Ranking antibody variants against a nucleotidyltransferase domain protein

The target is a polymerase beta nucleotidyltransferase domain-containing protein from Chloroflexota.

Target sequence: MPFRFILTPMNQQRHAQLKKALDQIFHVLITQYQPEKIILFGSMATGNVTEWSDLDLVIIKETSLPFLQRLKQIALLCLAPVSVNYFIYTPQEFEQMVAERHHFICNEVLAKGKVLYERQPAPAVA

Starting antibody Fv, numbered sequentially along each chain: VH: QVQLVQSGAEVKKPGASVKVSCKAFGYNFTLYFIHWVRQAPGQGLEWVGWIVPLSGYENYAQKFQGRVTMTRDTSISTAYMELSRLRSDDTAVYYCARLATTRAAFDIWGQGTMVTVSS VL: DIQMTQSPSSVSASVGDRVTIACRASESINNFLNWYQQRPGKAPQLLIYAASKLHSGVPSRFSGSGSGTDFTLTINSLQPEDFATYYCQQWLNLPLTFGGGTKLEIK

Co-folded model of the target and the binder:
């Protein structure tokens, strides 16, 4: 059984609250932002949820916006009643951090995260 | 060709469970979401939930939370919906549908599976 | 939840007629509205997405319009294969919700 089956009732409530927010955020991102990839990490990915846990999302999106403008765009698009930590990278930025063996990217995001979504390639026209 | 093929009709008694399968053909199963939608006889369409085959991430309409489980087996390109503690008002045709992500619409539907719940 | 209300619930029409079906959302859904066609005994099929965009292979006699809360599906020059039930569906918020349907019958 996954680790999360040992959560206290209060932590189970927080998990349900975070899940509801994640579902809505995920839906908005898929339909309105259309990123290349969404990775859930942190406590919701590991199952180690406490009453203080937040949502932690890496979003891979091709964009020319600077990082802080990406955050503003996402904050305005995705309204949630919980705290969400957004990390929005271009594919090139993310690949570079992986190649440089960035500790955060490698150990928290890739090793412990869950890829929730990856954009399909455009189908070939016959 | 692209299609979704569902398991056959089921007749169940109240309190039982049913598990409906949805097998994908002609496309990469892990790259598209599968939604489930039901239709009671003579009634409209009702969304049940989704599953993301790549990750197993699921979301259910609140009405079904606690009674529905959506799973998949990527090795055979098949999604499943299991509904437990059946009651007579669960009698419906259950459809799986593929989400066309760029259009935000269900572009491929299975043929439907009739689930009849009667005492 | 966003409630979708369709009108009329049924309509009788003849081949060649122009038919308009209405769909109203309980709150603004911008253009996040799809239309589906369901022939008797068959699964639904996508007709229009994003309120007005025709799905691949859908005849040009179908058109969708509207934004916000009020939407219409129009069928110009009705054909025999168009006798079906039509559903609108919103995509803005979870849960995803459908209109109650409009049954189009031959006169």

All structures and binding effects described here are computed predictions, not measurements.

The first mutant carries heavy p.Leu31Arg in CDR-H1, where the leucine rests against Gln120 in a target loop. Predicted binding is improved, and this becomes the running best. The arginine keeps that contact and also reaches target Ala122 and Pro123, so its length probably lets it cover more of the loop.

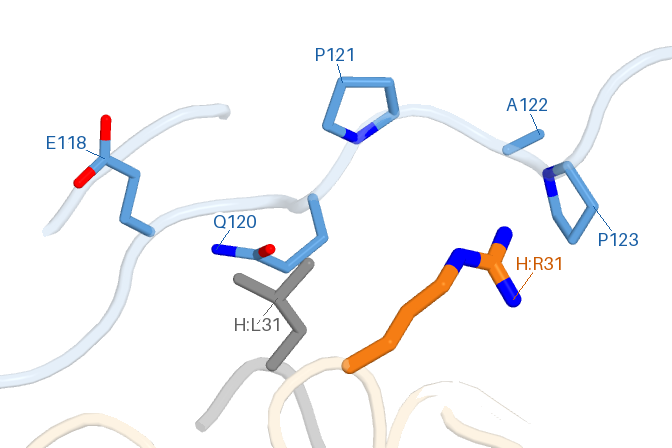
Heavy p.Leu31Arg, with the old side chain gray, the new one orange, and target Glu118 and Gln120 to Pro123 blue. Dashes in these pictures mark polar contacts in a single prediction; the text goes by what most predictions agree on, which may be fewer bonds.

In CDR-H2, heavy p.Leu54Gln replaces a leucine lying against Glu118 on a target strand. Predicted binding is essentially unchanged, so leucine stays. The glutamine keeps the contact and adds a hydrogen bond to the Glu118 backbone, which may only repay the cost of stripping water from the amide.

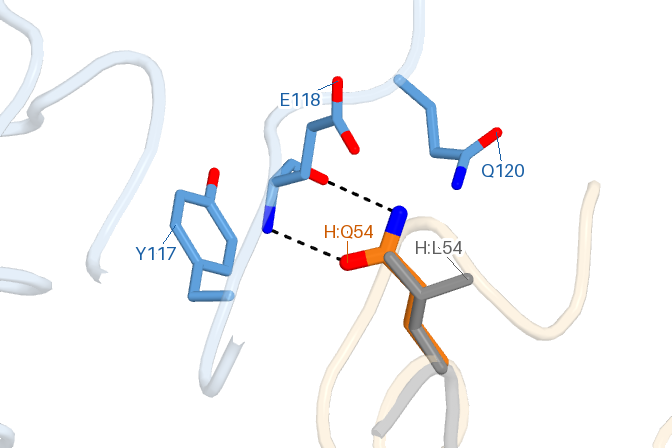
Heavy p.Leu54Gln beside target Tyr117, Glu118 and Gln120.

Heavy p.Ser55Leu alters the neighboring serine, which touches target Leu116 and hydrogen bonds to its backbone. Predicted affinity is far lower, and the swap is dropped. The mutant cannot be placed reliably on the target, so its contacts are unknown. Leucine may be too large for this spot beside the strand, and it also gives up the hydroxyl's bond.

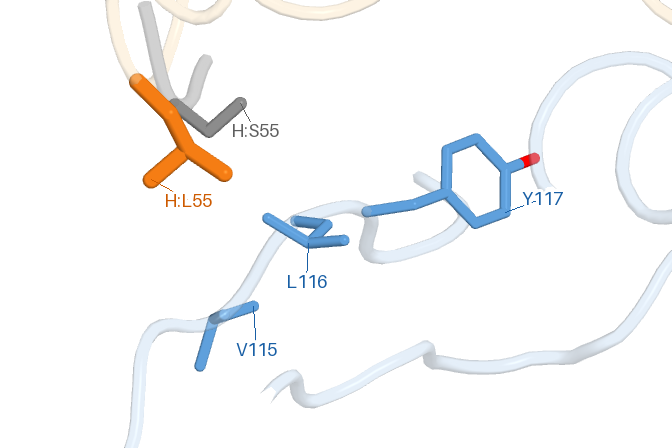
Heavy p.Ser55Leu beside target Val115, Leu116 and Tyr117.

Heavy p.Leu99Phe changes a CDR-H3 residue that has no consistent contact with the target. The mutant is a better predicted binder and becomes the running best. The phenylalanine meets Thr31 on the target's helical surface, suggesting that the ring spans a gap that leucine leaves open.

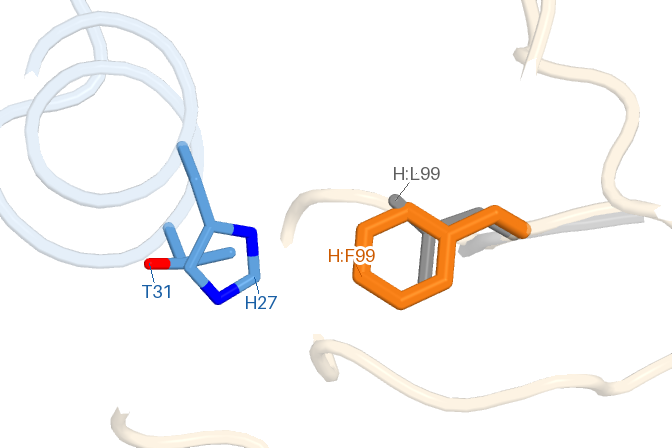
Heavy p.Leu99Phe near target His27 and Thr31.

Heavy p.Leu54Gln returns in this new background, where the leucine touches target Glu118 and Gln120. Predicted affinity is about the same, and the running best stands. Glutamine again bonds to the Glu118 backbone, and heavy Thr30 gains hydrogen bonds to Gln120. However, the glutamine no longer touches Gln120 and heavy Arg31 loses target Ala122, so gains and losses may cancel.

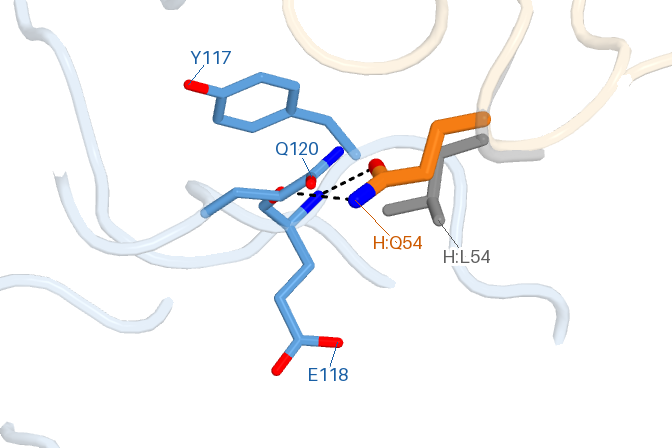
Heavy p.Leu54Gln with target Tyr117, Glu118 and Gln120.

The next mutant combines heavy p.Arg31Tyr, heavy p.Glu58Asp and light p.Leu96Val. The arginine lies along target Gln120 and Ala122, the CDR-H2 glutamate bonds through its backbone to target Lys19, and the CDR-L3 leucine grazes target His27. The combination is far inferior by the score and is discarded. Tyrosine touches Gln120 and Pro121, aspartate keeps the backbone bond, valine makes no lasting contact, and heavy Ala104 leaves target Thr31. Losing the arginine plausibly contributes, but no swap can be singled out.

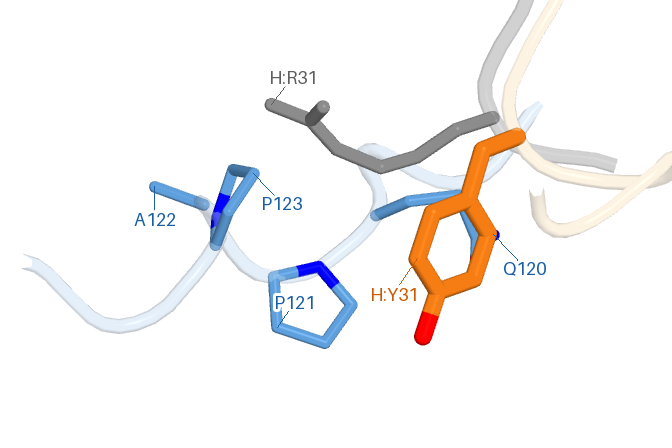
Heavy p.Arg31Tyr against target Gln120 to Pro123.

Heavy p.Arg31Leu is paired with heavy p.Tyr57Ile. The arginine contacts target Gln120 and Ala122, while the CDR-H2 tyrosine sits among target Leu22, Phe26 and Leu116 and hydrogen bonds to Asp23. Predicted binding is greatly reduced, and neither swap is kept. No dependable model of the complex emerges. The pair undoes the first improvement, and isoleucine lacks both the ring and the hydroxyl of tyrosine, so each swap may carry a cost.

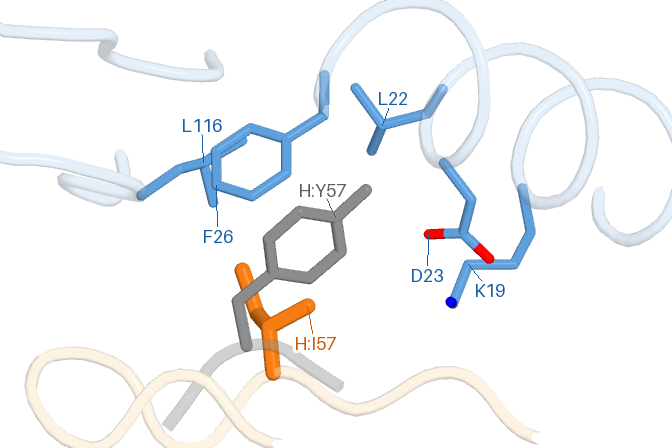
Heavy p.Tyr57Ile among target Lys19, Leu22, Asp23, Phe26 and Leu116.

Heavy p.Asn28Thr and heavy p.Thr102Glu lie at the margins: the CDR-H1 asparagine has no stable contact, and the CDR-H3 threonine only brushes Gln34 in a target loop. Together they are expected to enhance affinity, and both enter the running best. Heavy Thr28 just reaches target Pro123, heavy Glu102 still brushes Gln34, and heavy Arg31 gains a hydrogen bond to the target Gln120 backbone. The swapped residues' own contacts explain little, so the benefit may be indirect.

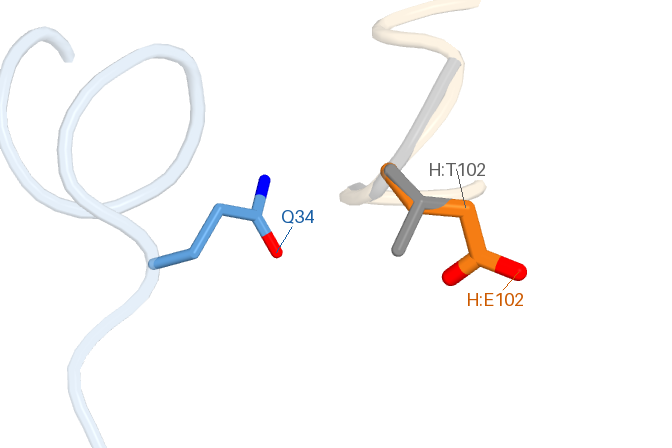
Heavy p.Thr102Glu near target Gln34.

Heavy p.Phe33Ala changes a CDR-H1 residue whose ring nestles against target Phe26, Ile30 and Tyr117. The mutant is a much poorer predicted binder and is set aside. Alanine makes no steady contact, heavy Arg31 loses its bond to target Gln120, and heavy Leu54 also parts from Gln120, although heavy Tyr57 gains bonds to the backbone of target Leu22 and Asp23. The likely cause is an empty space over a hydrophobic patch where helix meets strand.

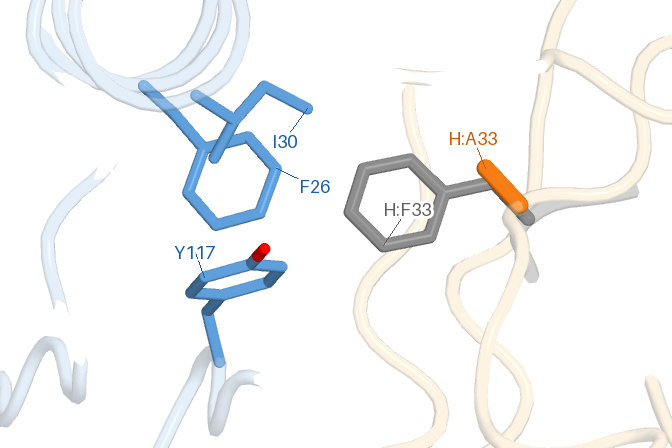
Heavy p.Phe33Ala facing target Phe26, Ile30 and Tyr117.

Three heavy swaps come together in p.Trp50Arg, p.Ser55Val and p.Phe99Thr. The CDR-H2 tryptophan covers target Phe26 and His27, the serine touches and bonds to Leu116, and the phenylalanine meets Thr31. Predicted affinity is higher, making this the running best. Arginine keeps the Phe26 contact and hydrogen bonds to His27, valine lies against target Val115 and Leu116, and threonine has no regular partner. Heavy Asn59 gains a bond to target Asp23 and heavy Thr101 shifts from target Ile30 to Tyr117, while heavy Leu54 and Ala104 lose target Glu118 and Thr31, respectively.

The new polar bonds and strand packing may outweigh these losses, though credit cannot be divided among the swaps. In this setting heavy position 55 evidently does without a hydroxyl, which suggests that leucine's earlier problem is size or shape.

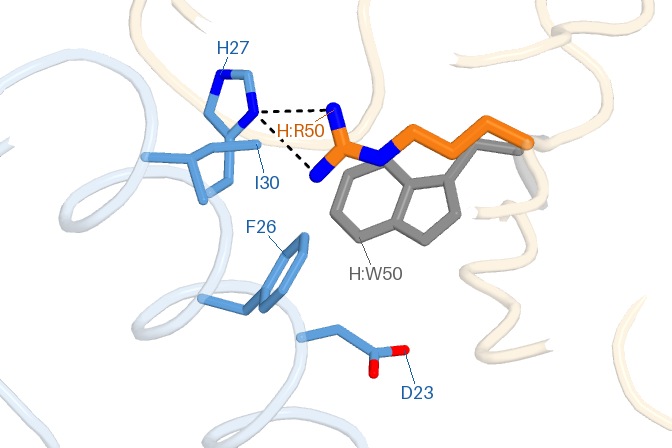
Heavy p.Trp50Arg facing target Asp23, Phe26, His27 and Ile30.

In CDR-H3, heavy p.Thr101Ala replaces a threonine that now touches and hydrogen bonds to target Tyr117. The mutant is about level by the score, so threonine remains. Alanine keeps the contact without the bond, which suggests that this bond adds little.

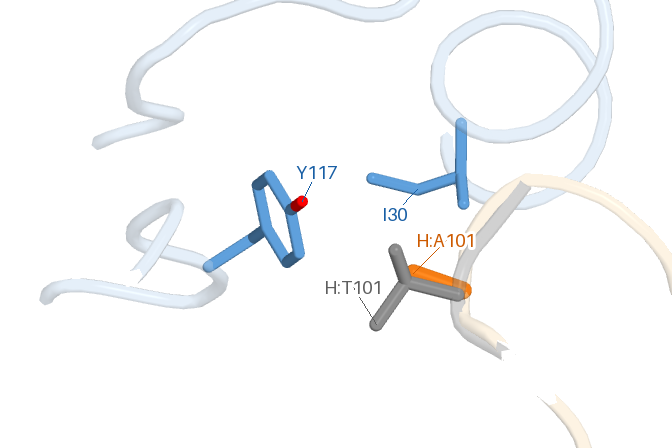
Heavy p.Thr101Ala near target Ile30 and Tyr117.

Heavy p.Arg31Glu comes with light p.Phe32Leu. The arginine now bonds to the backbone of target Gln120 and Pro121 and lies along Gln120, Ala122 and Pro123, while the CDR-L1 phenylalanine leans on target Gln32. The pair is expected to reduce affinity sharply and is not retained. The modelled arrangement is too uncertain to read contacts from. A glutamate side chain cannot donate hydrogen bonds to backbone carbonyls as arginine can, which may matter, but so may the missing light-chain ring.

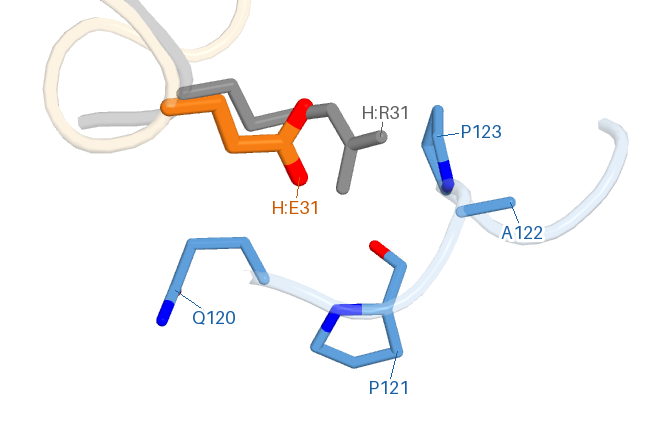
Heavy p.Arg31Glu, overlaid on the earlier design's pose, with target Gln120 to Pro123.

Heavy p.Asn59His changes a CDR-H2 asparagine that touches and hydrogen bonds to target Asp23. Predicted binding is reduced, and asparagine stays. Histidine preserves both interactions, but heavy Arg50 loses its bond to target His27, so the bulkier ring probably disturbs its neighbor.

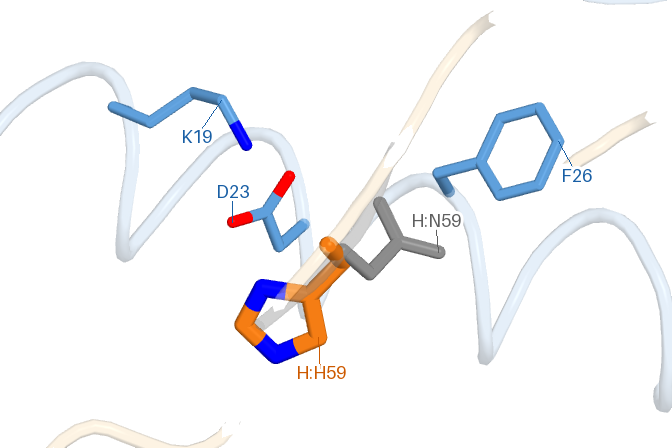
Heavy p.Asn59His beside target Lys19, Asp23 and Phe26.

Another mutant joins heavy p.Arg50Trp with light p.Trp91Thr. The arginine touches target Phe26 and bonds to His27, while the CDR-L3 tryptophan rests on target Thr31 and bonds to His27 through its backbone. The result is inferior by the score, and the running best holds. Heavy Trp50 covers Phe26 and His27 without a hydrogen bond, and light Thr91 keeps only the backbone bond. Heavy Tyr57 also loses target Leu22, and heavy Asn59 its bond to Asp23. Either swap could loosen the hold on the helical surface.

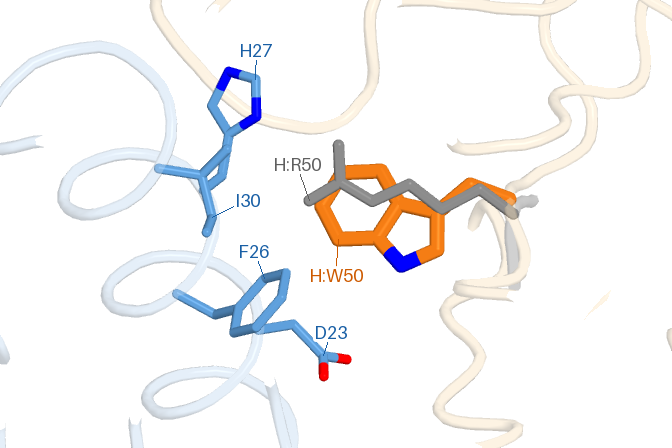
Heavy p.Arg50Trp facing target Asp23, Phe26, His27 and Ile30.

Heavy p.Arg31Leu is now combined with light p.Leu96Thr. The arginine engages the target loop from Gln120 to Pro123, whereas the light-chain leucine scarcely meets target His27. Predicted affinity is much lower, and both swaps are dropped. No trustworthy binding geometry is obtained. Given the first mutant, losing arginine is a likely contributor, although the light swap is never tested alone.

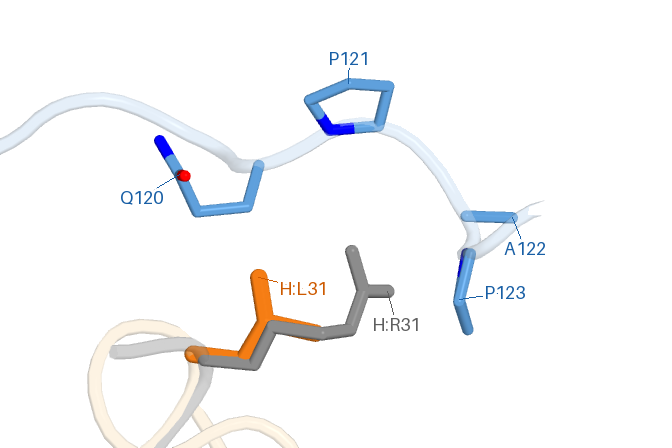
Heavy p.Arg31Leu, overlaid on the earlier design's pose, with target Gln120 to Pro123.

Heavy p.Phe33Ile is paired with light p.Leu92Phe. The heavy-chain ring contacts target Phe26, Ile30 and Tyr117, and the CDR-L3 leucine skims target Gln24, His27 and Gln32. The mutant is a poorer predicted binder and is not kept. Isoleucine only grazes Ile30, and the new phenylalanine makes faint contact with His27 and Gln32. As with alanine, an underfilled patch is the probable reason, though the light swap may share in the loss.

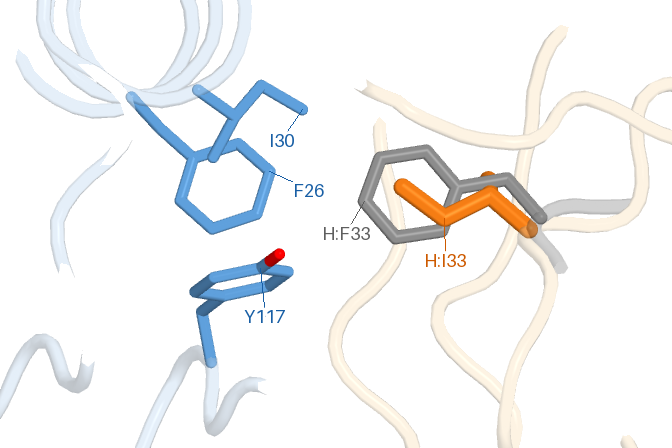
Heavy p.Phe33Ile facing target Phe26, Ile30 and Tyr117.

The best design overall differs from the start by heavy p.Asn28Thr, p.Leu31Arg, p.Trp50Arg, p.Ser55Val, p.Leu99Thr and p.Thr102Glu. It is a far better predicted binder than the start, and its interface is modelled with confidence.

Final sequence: VH: QVQLVQSGAEVKKPGASVKVSCKAFGYTFTRYFIHWVRQAPGQGLEWVGRIVPLVGYENYAQKFQGRVTMTRDTSISTAYMELSRLRSDDTAVYYCARTATERAAFDIWGQGTMVTVSS VL: DIQMTQSPSSVSASVGDRVTIACRASESINNFLNWYQQRPGKAPQLLIYAASKLHSGVPSRFSGSGSGTDFTLTINSLQPEDFATYYCQQWLNLPLTFGGGTKLEIK

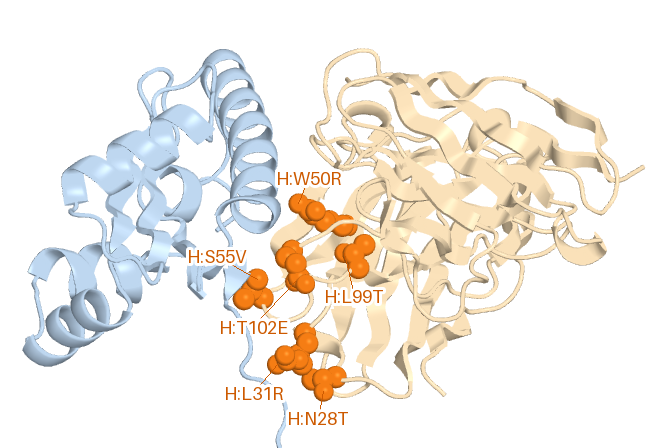
The whole final complex, with the target pale blue, the binder pale orange and side chains that differ from the start as orange spheres.

For this target, the predictions favor aromatic rings where helix and strand meet: heavy Phe33 against target Phe26, Ile30 and Tyr117, and, on less direct evidence, heavy Tyr57 against target Leu22, Phe26 and Leu116. They also favor a long hydrogen bond donor, arginine, at heavy position 31 to follow the target loop from Gln120 to Pro123.

Along the helical surface, the preferred design offers polar heavy Arg50 and compact heavy Asn59 to target His27 and Asp23, with light Phe32, Trp91, Asn93 and Leu94 alongside. Heavy Val55 gives the strand a small hydrophobic partner, though its benefit, like that of Arg50, is seen only in combination.

The predictions argue against shrinking heavy Phe33, replacing heavy Arg31, or placing leucine at heavy position 55 or histidine at 59. They show little preference for a hydrogen bond at heavy position 54 or 101, so an added polar contact need not improve predicted binding.